Nanobody variants against a 5-carboxymethyl-2-hydroxymuconate isomerase

The nanobody covered two helices and an adjoining loop on 5-carboxymethyl-2-hydroxymuconate isomerase from Robiginitomaculaceae, a surface where small nonpolar side chains lay among charged, mostly acidic ones. All structures and binding effects described here came from prediction, not measurement.

Target sequence: MPHIIVEHSKGIAKTLYIQRLLGHLHEAAMAMPALPTGGIRTRAQSFERYRVGDGVLGREFIYITVRIGQGREDATKREIGDVLFKVLTDFTKEHFDAGNPLSLGLELQEIKKDWTWKKNNIHDIIKGTSNG

Starting nanobody: QVQLVESGGGLVQAEGSLRLSCLVSGDSFNPYFMGWYRQAPGKQREFVARISIVDVIHYADSVRGRFTISKDNSKKTLYLQMGSLQPEDTAVYYCRLIYLGSYWGQGTQVTVSS

Folding the sequences together gives this model.
Amino acid sequence: MPHIIVEHSKGIAKTLYIQRLLGHLHEAAMAMPALPTGGIRTRAQSFERYRVGDGVLGREFIYITVRIGQGREDATKREIGDVLFKVLTDFTKEHFDAGNPLSLGLELQEIKKDWTWKKNNIHDIIKGTSNG
Amino acid sequence: QVQLVESGGGLVQAEGSLRLSCLVSGDSFNPYFMGWYRQAPGKQREFVARISIVDVIHYADSVRGRFTISKDNSKKTLYLQMGSLQPEDTAVYYCRLIYLGSYWGQGTQVTVSS
Repeated sequence: MPHIIVEHSKGIAKTLYIQRLLGHLHEAAMAMPALPTGGIRTRAQSFERYRVGDGVLGREFIYITVRIGQGREDATKREIGDVLFKVLTDFTKEHFDAGNPLSLGLELQEIKKDWTWKKNNIHDIIKGTSNG
Repeated sequence: QVQLVESGGGLVQAEGSLRLSCLVSGDSFNPYFMGWYRQAPGKQREFVARISIVDVIHYADSVRGRFTISKDNSKKTLYLQMGSLQPEDTAVYYCRLIYLGSYWGQGTQVTVSS
């Protein structure tokens, strides 16, 4: 049951289309077998009130929290983090090239198997299609 | 900006081999995934193999042990070495690349005769 949670400053959404970032993250996640497609939840939260770094206005941030069930090997977790962070850095490349202040981050968290509850019919609905 | 051109398809006898190539043209980039899909007549397109930017490889069960995916970054080329080909491998094979969006090649026909 993978969660891809994008937290961002409201200011960055004036210049970047966050819904498109979610689309890219979701597409990359669907390409990783360790992230069962029917369980992927990709979403964003905008923060109206924030400060970044030295607190000067115009400093922006985007932070991704990836939450997955425990039990995957370290190499698999490393791939997930590396791929999804690369999506973020590629998506924002022009911001950095222009010298605009932006702070990016990603954290991977594991959910303990004994402390999660699920009911999901999306896996079954998808089985009738070959989306790889 | 990004174009994928497959080559190497053709007619081959059962138990034969083919090597597919996918040339990636366009600006310099590092895709998150490159892979192969195939579509037999009257069927949906299905996953065959993929390789990630960190060189993790996955195969569909139906081709594991017979097909080998590889890439050559200096030539910007993705390969699929297909061995022990059977008539059920007959399909149009498509190269796919994922990098801020999904990109597909035009496809190359592979026909395996008995």

Numbering ran sequentially along each chain, without an antibody scheme. Each mutant was built on the running best, initially the starting nanobody, and compared with it.

Phenylalanine in place of Leu100: a worse predicted binder. This CDR3 leucine had packed against the target's His24, Asp90 and Phe91. The mutant could not be placed on the target with confidence, so its contacts were unknown; a rigid ring may have fitted this spot less well than a branched chain.

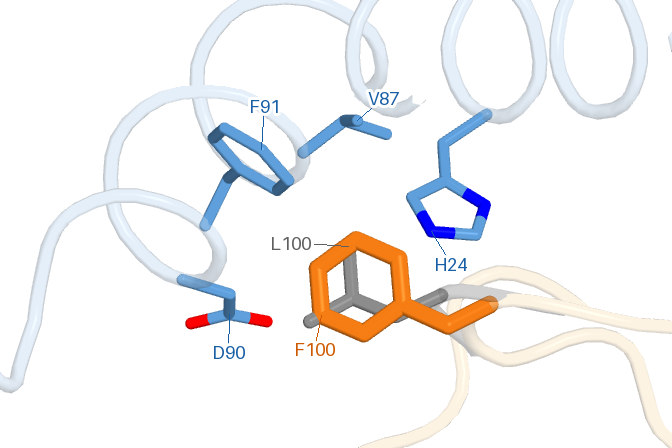
Phenylalanine in place of Leu100 near the target's His24, Asp90 and Phe91, with the old side chain gray, the new one orange and target residues blue. In every panel, a dashed line is a polar contact in that particular model; the text follows the consensus of the predictions, so the two can differ.

Phenylalanine in place of Tyr32, isoleucine in place of Val54 and tryptophan in place of Leu100, versus the running best: much weaker predicted binding. No reliable arrangement emerged. CDR1's Tyr32 had lain across the target's Val83, Lys86 and Val87 and hydrogen bonded to Asp90, using a hydroxyl that phenylalanine lacks. CDR2's Val54 had touched the target's Glu79. The three effects could not be separated.

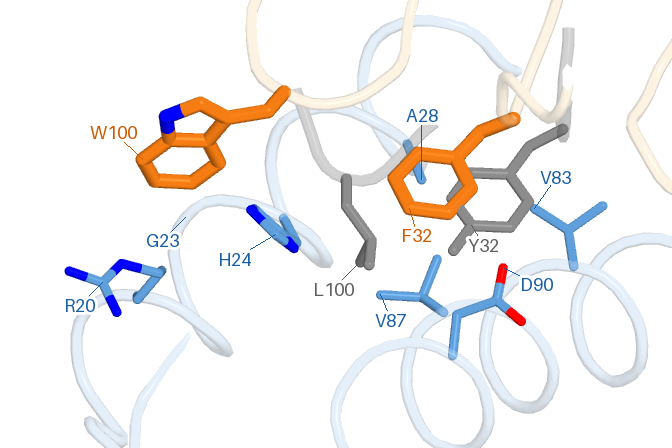
Phenylalanine in place of Tyr32 and tryptophan in place of Leu100, with the target's His24, Val83, Val87 and Asp90.

With glutamate swapped in for Val56, the nanobody ended up a weaker binder in the model. Both side chains at this CDR2 position packed against the target's Glu79, but the replacement brought two negative charges together, which probably cost binding.

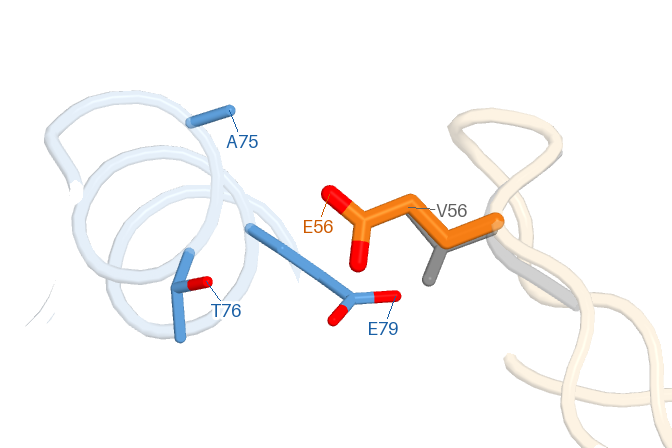
Glutamate in place of Val56, beside the target's Glu79.

Relative to the running best, aspartate in place of Phe33, histidine in place of Val56 and tyrosine in place of Ser102 made the predicted interaction far weaker. The mutant's position was uncertain. CDR1's Phe33 had covered the target's Ala31, Met32 and Val83, a nonpolar patch ill suited to a carboxylate, and CDR3's Ser102 had hydrogen bonded to the target's Glu27. Any of the replacements could have contributed.

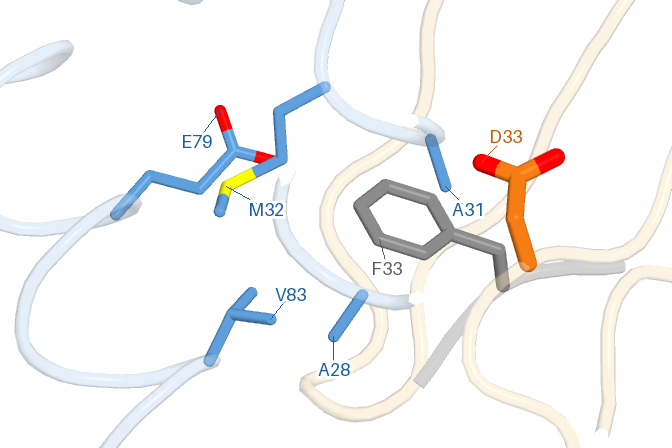
Aspartate in place of Phe33, with the target's Ala31, Met32 and Val83.

Threonine in place of Tyr99 with phenylalanine in place of Leu100 was expected to weaken the complex greatly. Both original CDR3 residues had rested on the target's Asp90, and no trustworthy model showed their successors. The phenylalanine alone had cost less, suggesting that losing the tyrosine ring added to the damage.

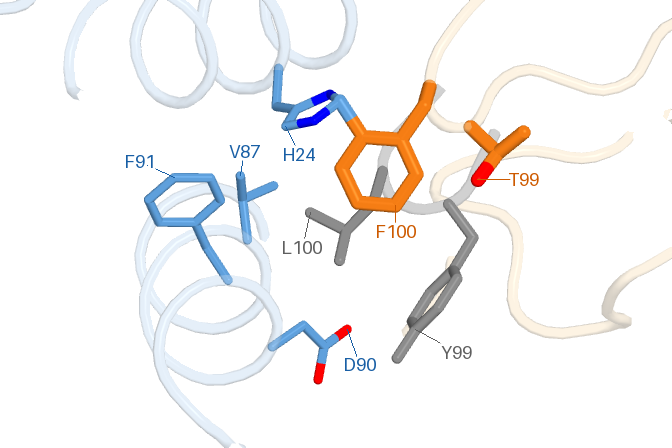
Threonine in place of Tyr99 and phenylalanine in place of Leu100, near the target's His24, Asp90 and Phe91.

Glutamine in place of Asn30 and tyrosine in place of Val54: a better predicted binder, and the new running best. Where valine had touched the target's Glu79, the larger ring reached Asp82 and Val83. In CDR1, Asn30 had grazed the target's Lys86, while glutamine held no lasting contact. Framework Gln44 gained packing on the target's Ser130, while Ile98 lost its packing on the target's Glu27, and Leu100 on Phe91. The ring's wider coverage was a plausible explanation, though neither replacement was tested alone.

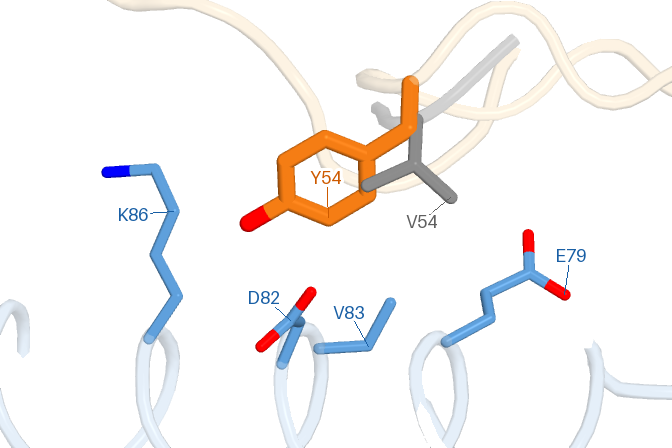
Tyrosine in place of Val54, with the target's Glu79, Asp82 and Val83.

Histidine in place of both Tyr99 and Gly101, plus tyrosine in place of Ser102, versus the running best: far weaker in the prediction. No dependable complex was obtained. Tyr99 had packed on the target's Asp90, Gly101 had brushed His24 and Glu27, and Ser102 had hydrogen bonded to Glu27. Rings replacing two small residues may have crowded CDR3 against the helix.

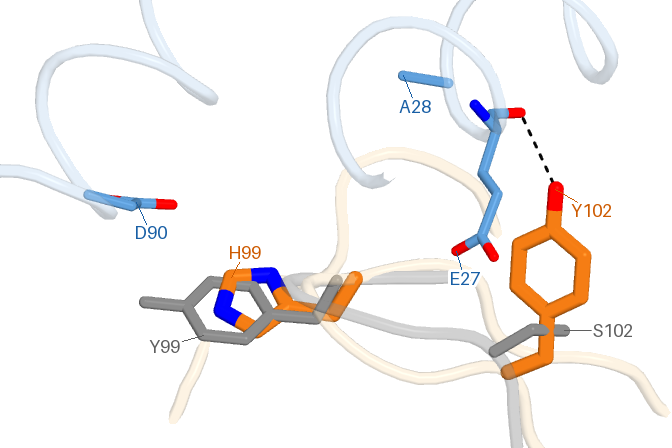
Histidine in place of Tyr99 and tyrosine in place of Ser102, with the target's Glu27 and Asp90.

Swapping in tryptophan for Phe33 left a much weaker predicted binder. The new ring still packed on the target's Ala31 and Met32 but lost Val83. Phenylalanine had bridged the two helices, and the bulkier indole apparently could not settle the same way.

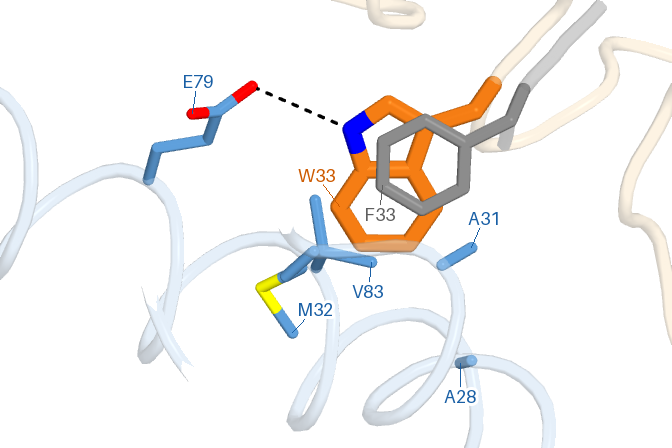
Tryptophan in place of Phe33, with the target's Ala31, Met32 and Val83.

Relative to the running best, glutamate in place of Tyr32, arginine in place of Tyr99 and serine in place of Leu100 made the computed interaction much weaker. The mutant's placement was unreliable. All the original side chains had packed around the target's Asp90. Stripping away that cover and putting an acid where Tyr32 had donated a hydrogen bond were both plausible causes.

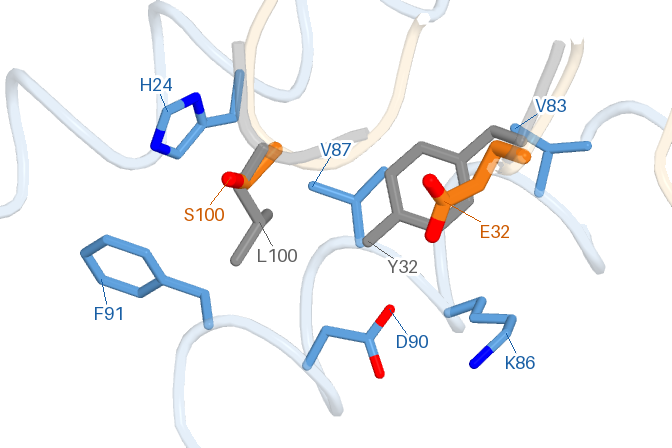
Glutamate in place of Tyr32 and serine in place of Leu100, overlaid on the earlier design's pose near the target's His24, Lys86 and Asp90.

Threonine in place of Val56 was expected to strengthen the complex, and this mutant became the running best. Threonine is about the size of valine but carries a hydroxyl, which turned simple packing on the target's Glu79 into a hydrogen bond. The nanobody's Tyr54 also gained packing on Glu79. A neutral donor seemed to suit this acid where glutamate had not.

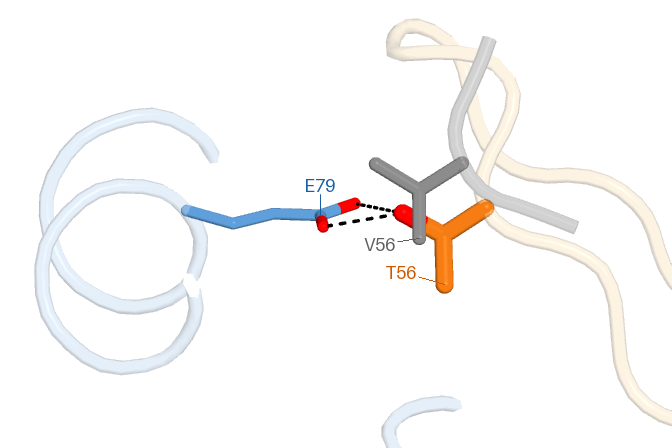
Threonine in place of Val56, beside the target's Glu79.

Glutamine in place of Tyr32, lysine in place of Arg96 and tyrosine in place of Ser102: a far worse predicted binder. The glutamine still hydrogen bonded to the target's Asp90 and touched Val87, but lost packing on Lys86 and Asp90. In CDR3, lysine failed to keep Arg96's salt bridge with the target's Glu27 despite its like charge, and tyrosine merely leaned on Glu27 where serine had hydrogen bonded. A new hydrogen bond from the Gln30 backbone to the target's Lys86 evidently did not compensate.

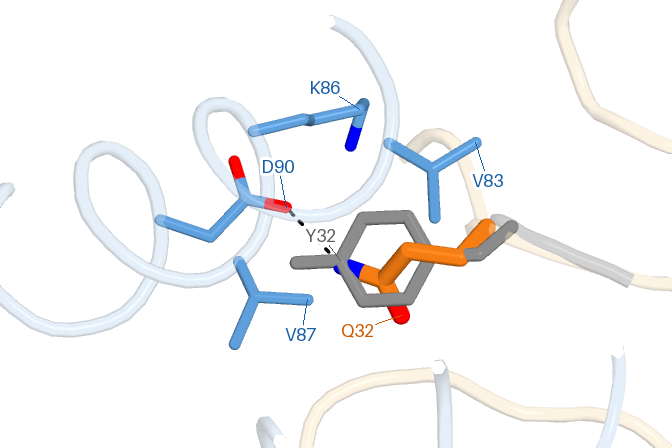
Glutamine in place of Tyr32, with the target's Lys86, Val87 and Asp90.

Arginine in place of Gly101 versus the running best: much weaker modelled binding. Glycine's backbone hydrogen bond to the target's His24 disappeared, and arginine only skimmed Glu27 despite their opposite charges. Ile98 gained packing on the target's Ala31, but Leu100 came off Asp90 and Tyr54 off Glu79, suggesting that the added side chain shifted the fit.

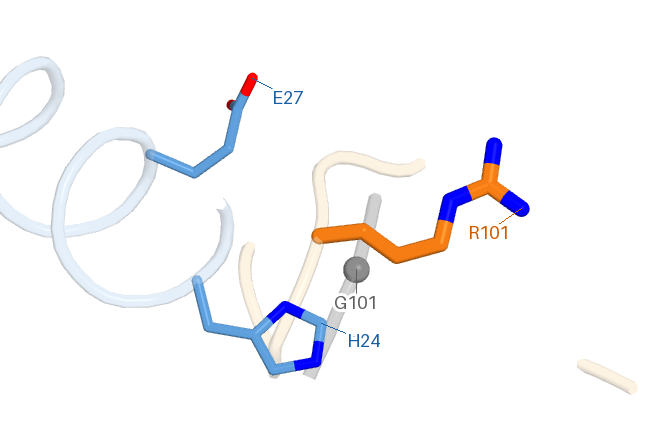
Arginine in place of Gly101, near the target's His24 and Glu27.

With glutamate swapped in for Ile53, the nanobody was predicted to bind more weakly. This CDR2 position kept its packing on the target's Lys86 and even added a salt bridge to it. The ion pair may not have repaid the loss of nonpolar surface and the cost of drawing a charge out of water.

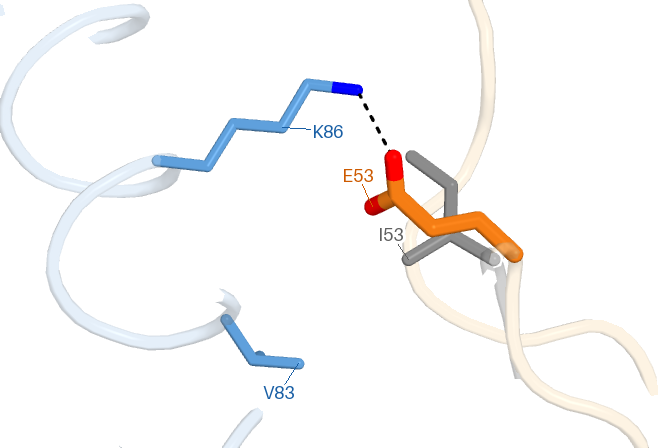
Glutamate in place of Ile53, with the target's Val83 and Lys86.

Relative to the running best, asparagine in place of Gly101 made the predicted interaction far weaker. Asparagine only brushed the target's His24, the backbone hydrogen bond passed to Leu100, and Tyr54 again left the target's Glu79. Since a modest neutral side chain also fared poorly, the loop probably depended on glycine's small size or backbone freedom.

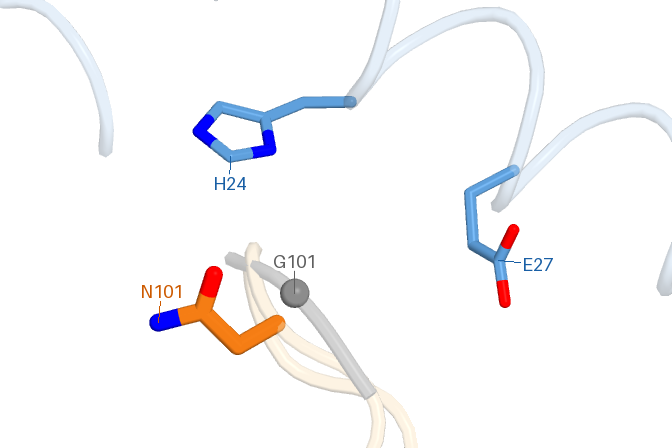
Asparagine in place of Gly101, near the target's His24 and Glu27.

Valine in place of Tyr32, asparagine in place of Thr56 and tyrosine in place of Arg96 were expected to weaken the complex sharply. Valine touched the target's Val83 and Lys86 but missed Val87 and Asp90, asparagine packed on Glu79 without hydrogen bonding, and tyrosine formed nothing steady to replace the Glu27 salt bridge. Tyr54 lost the target's Glu79 and Val83, while the Gln30 backbone bonded to Lys86. The lost links to the target's acids were a likely shared cause.

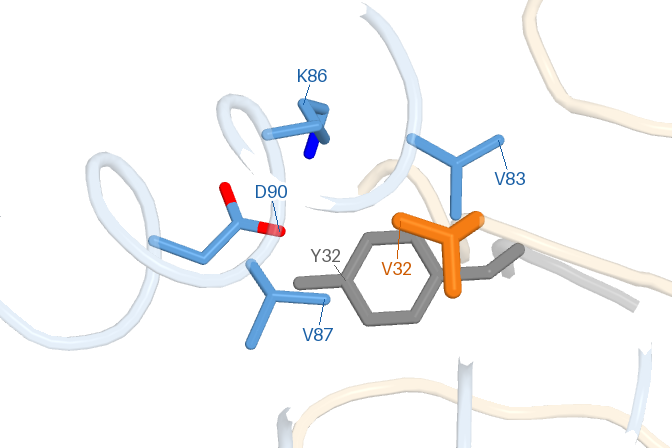
Valine in place of Tyr32, with the target's Val83, Lys86, Val87 and Asp90.

Isoleucine in place of Phe29, leucine in place of Met34 and glycine in place of Asp55: a better predicted binder, carried forward as the running best. None of these CDR1 and CDR2 positions touched the target steadily before or after, so contacts did not explain the gain. Altered loop shape or reduced negative charge might have helped.

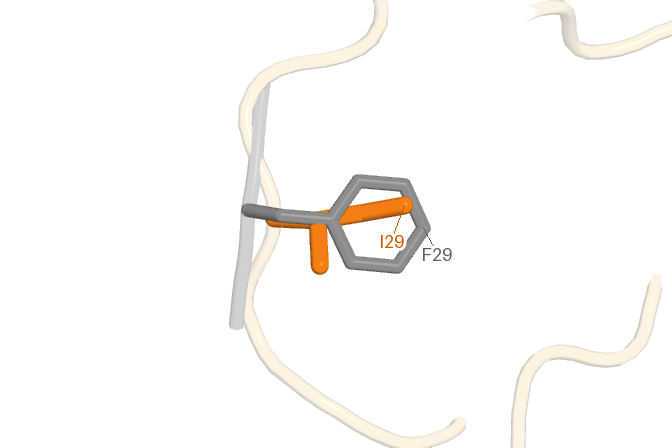
Isoleucine in place of Phe29, with no target residue close enough to draw.

Isoleucine in place of Phe33, methionine in place of Leu100 and arginine in place of Ser102, versus the running best: far weaker predicted binding. The complex could not be modelled convincingly. Phe33 had packed on the target's Ala28, Ala31, Met32 and Val83, Leu100 on His24, Asp90 and Phe91, and Ser102 had hydrogen bonded to Glu27. Staying nonpolar at the first two positions was not enough in this combination.

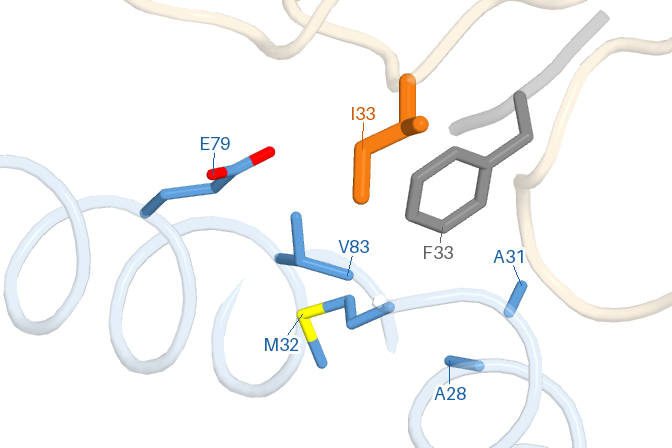
Isoleucine in place of Phe33, with the target's Ala28, Ala31, Met32 and Val83.

The best design overall carried Ile29, Gln30, Leu34, Tyr54, Gly55 and Thr56. It was predicted to bind far better than the starting nanobody, with a confidently modelled interface.

Final nanobody: QVQLVESGGGLVQAEGSLRLSCLVSGDSIQPYFLGWYRQAPGKQREFVARISIYGTIHYADSVRGRFTISKDNSKKTLYLQMGSLQPEDTAVYYCRLIYLGSYWGQGTQVTVSS

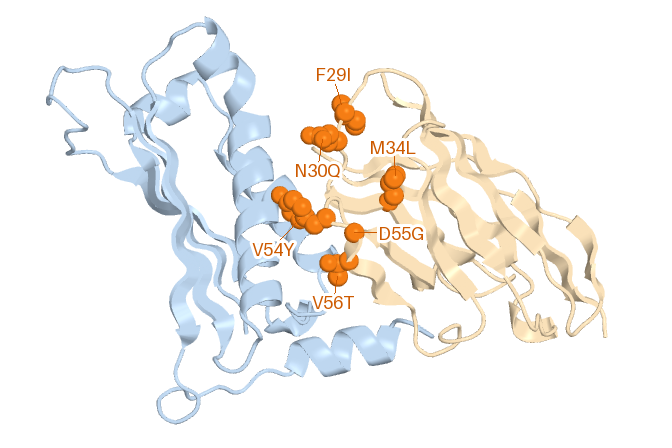
The final complex, with the target pale blue, the nanobody pale orange and side chains differing from the start as orange spheres.

For this target, the predictions favored closely fitted nonpolar side chains alongside hydrogen bond donors for the acids. The nanobody's Phe33 suited the target's Ala31, Met32 and Val83, Ile53 suited Lys86, and Leu100 suited His24 and Phe91, with Gly101 beside it left free of a side chain. Around the target's Asp90 they favored Tyr32 and Tyr99, and at Glu27, Arg96 and Ser102, although those four were changed only in combinations. The target's Glu79 was served by the small hydroxyls of Ser52 and Thr56, with Tyr54 extending the coverage to Asp82 and Val83. Arg50 and His58, never varied, held the target's Ala31 and Pro33.

The predictions argued against larger rings at nanobody positions 33 and 100, side chains at 101, and acids at 53 and 56, even when a new salt bridge came with the replacement.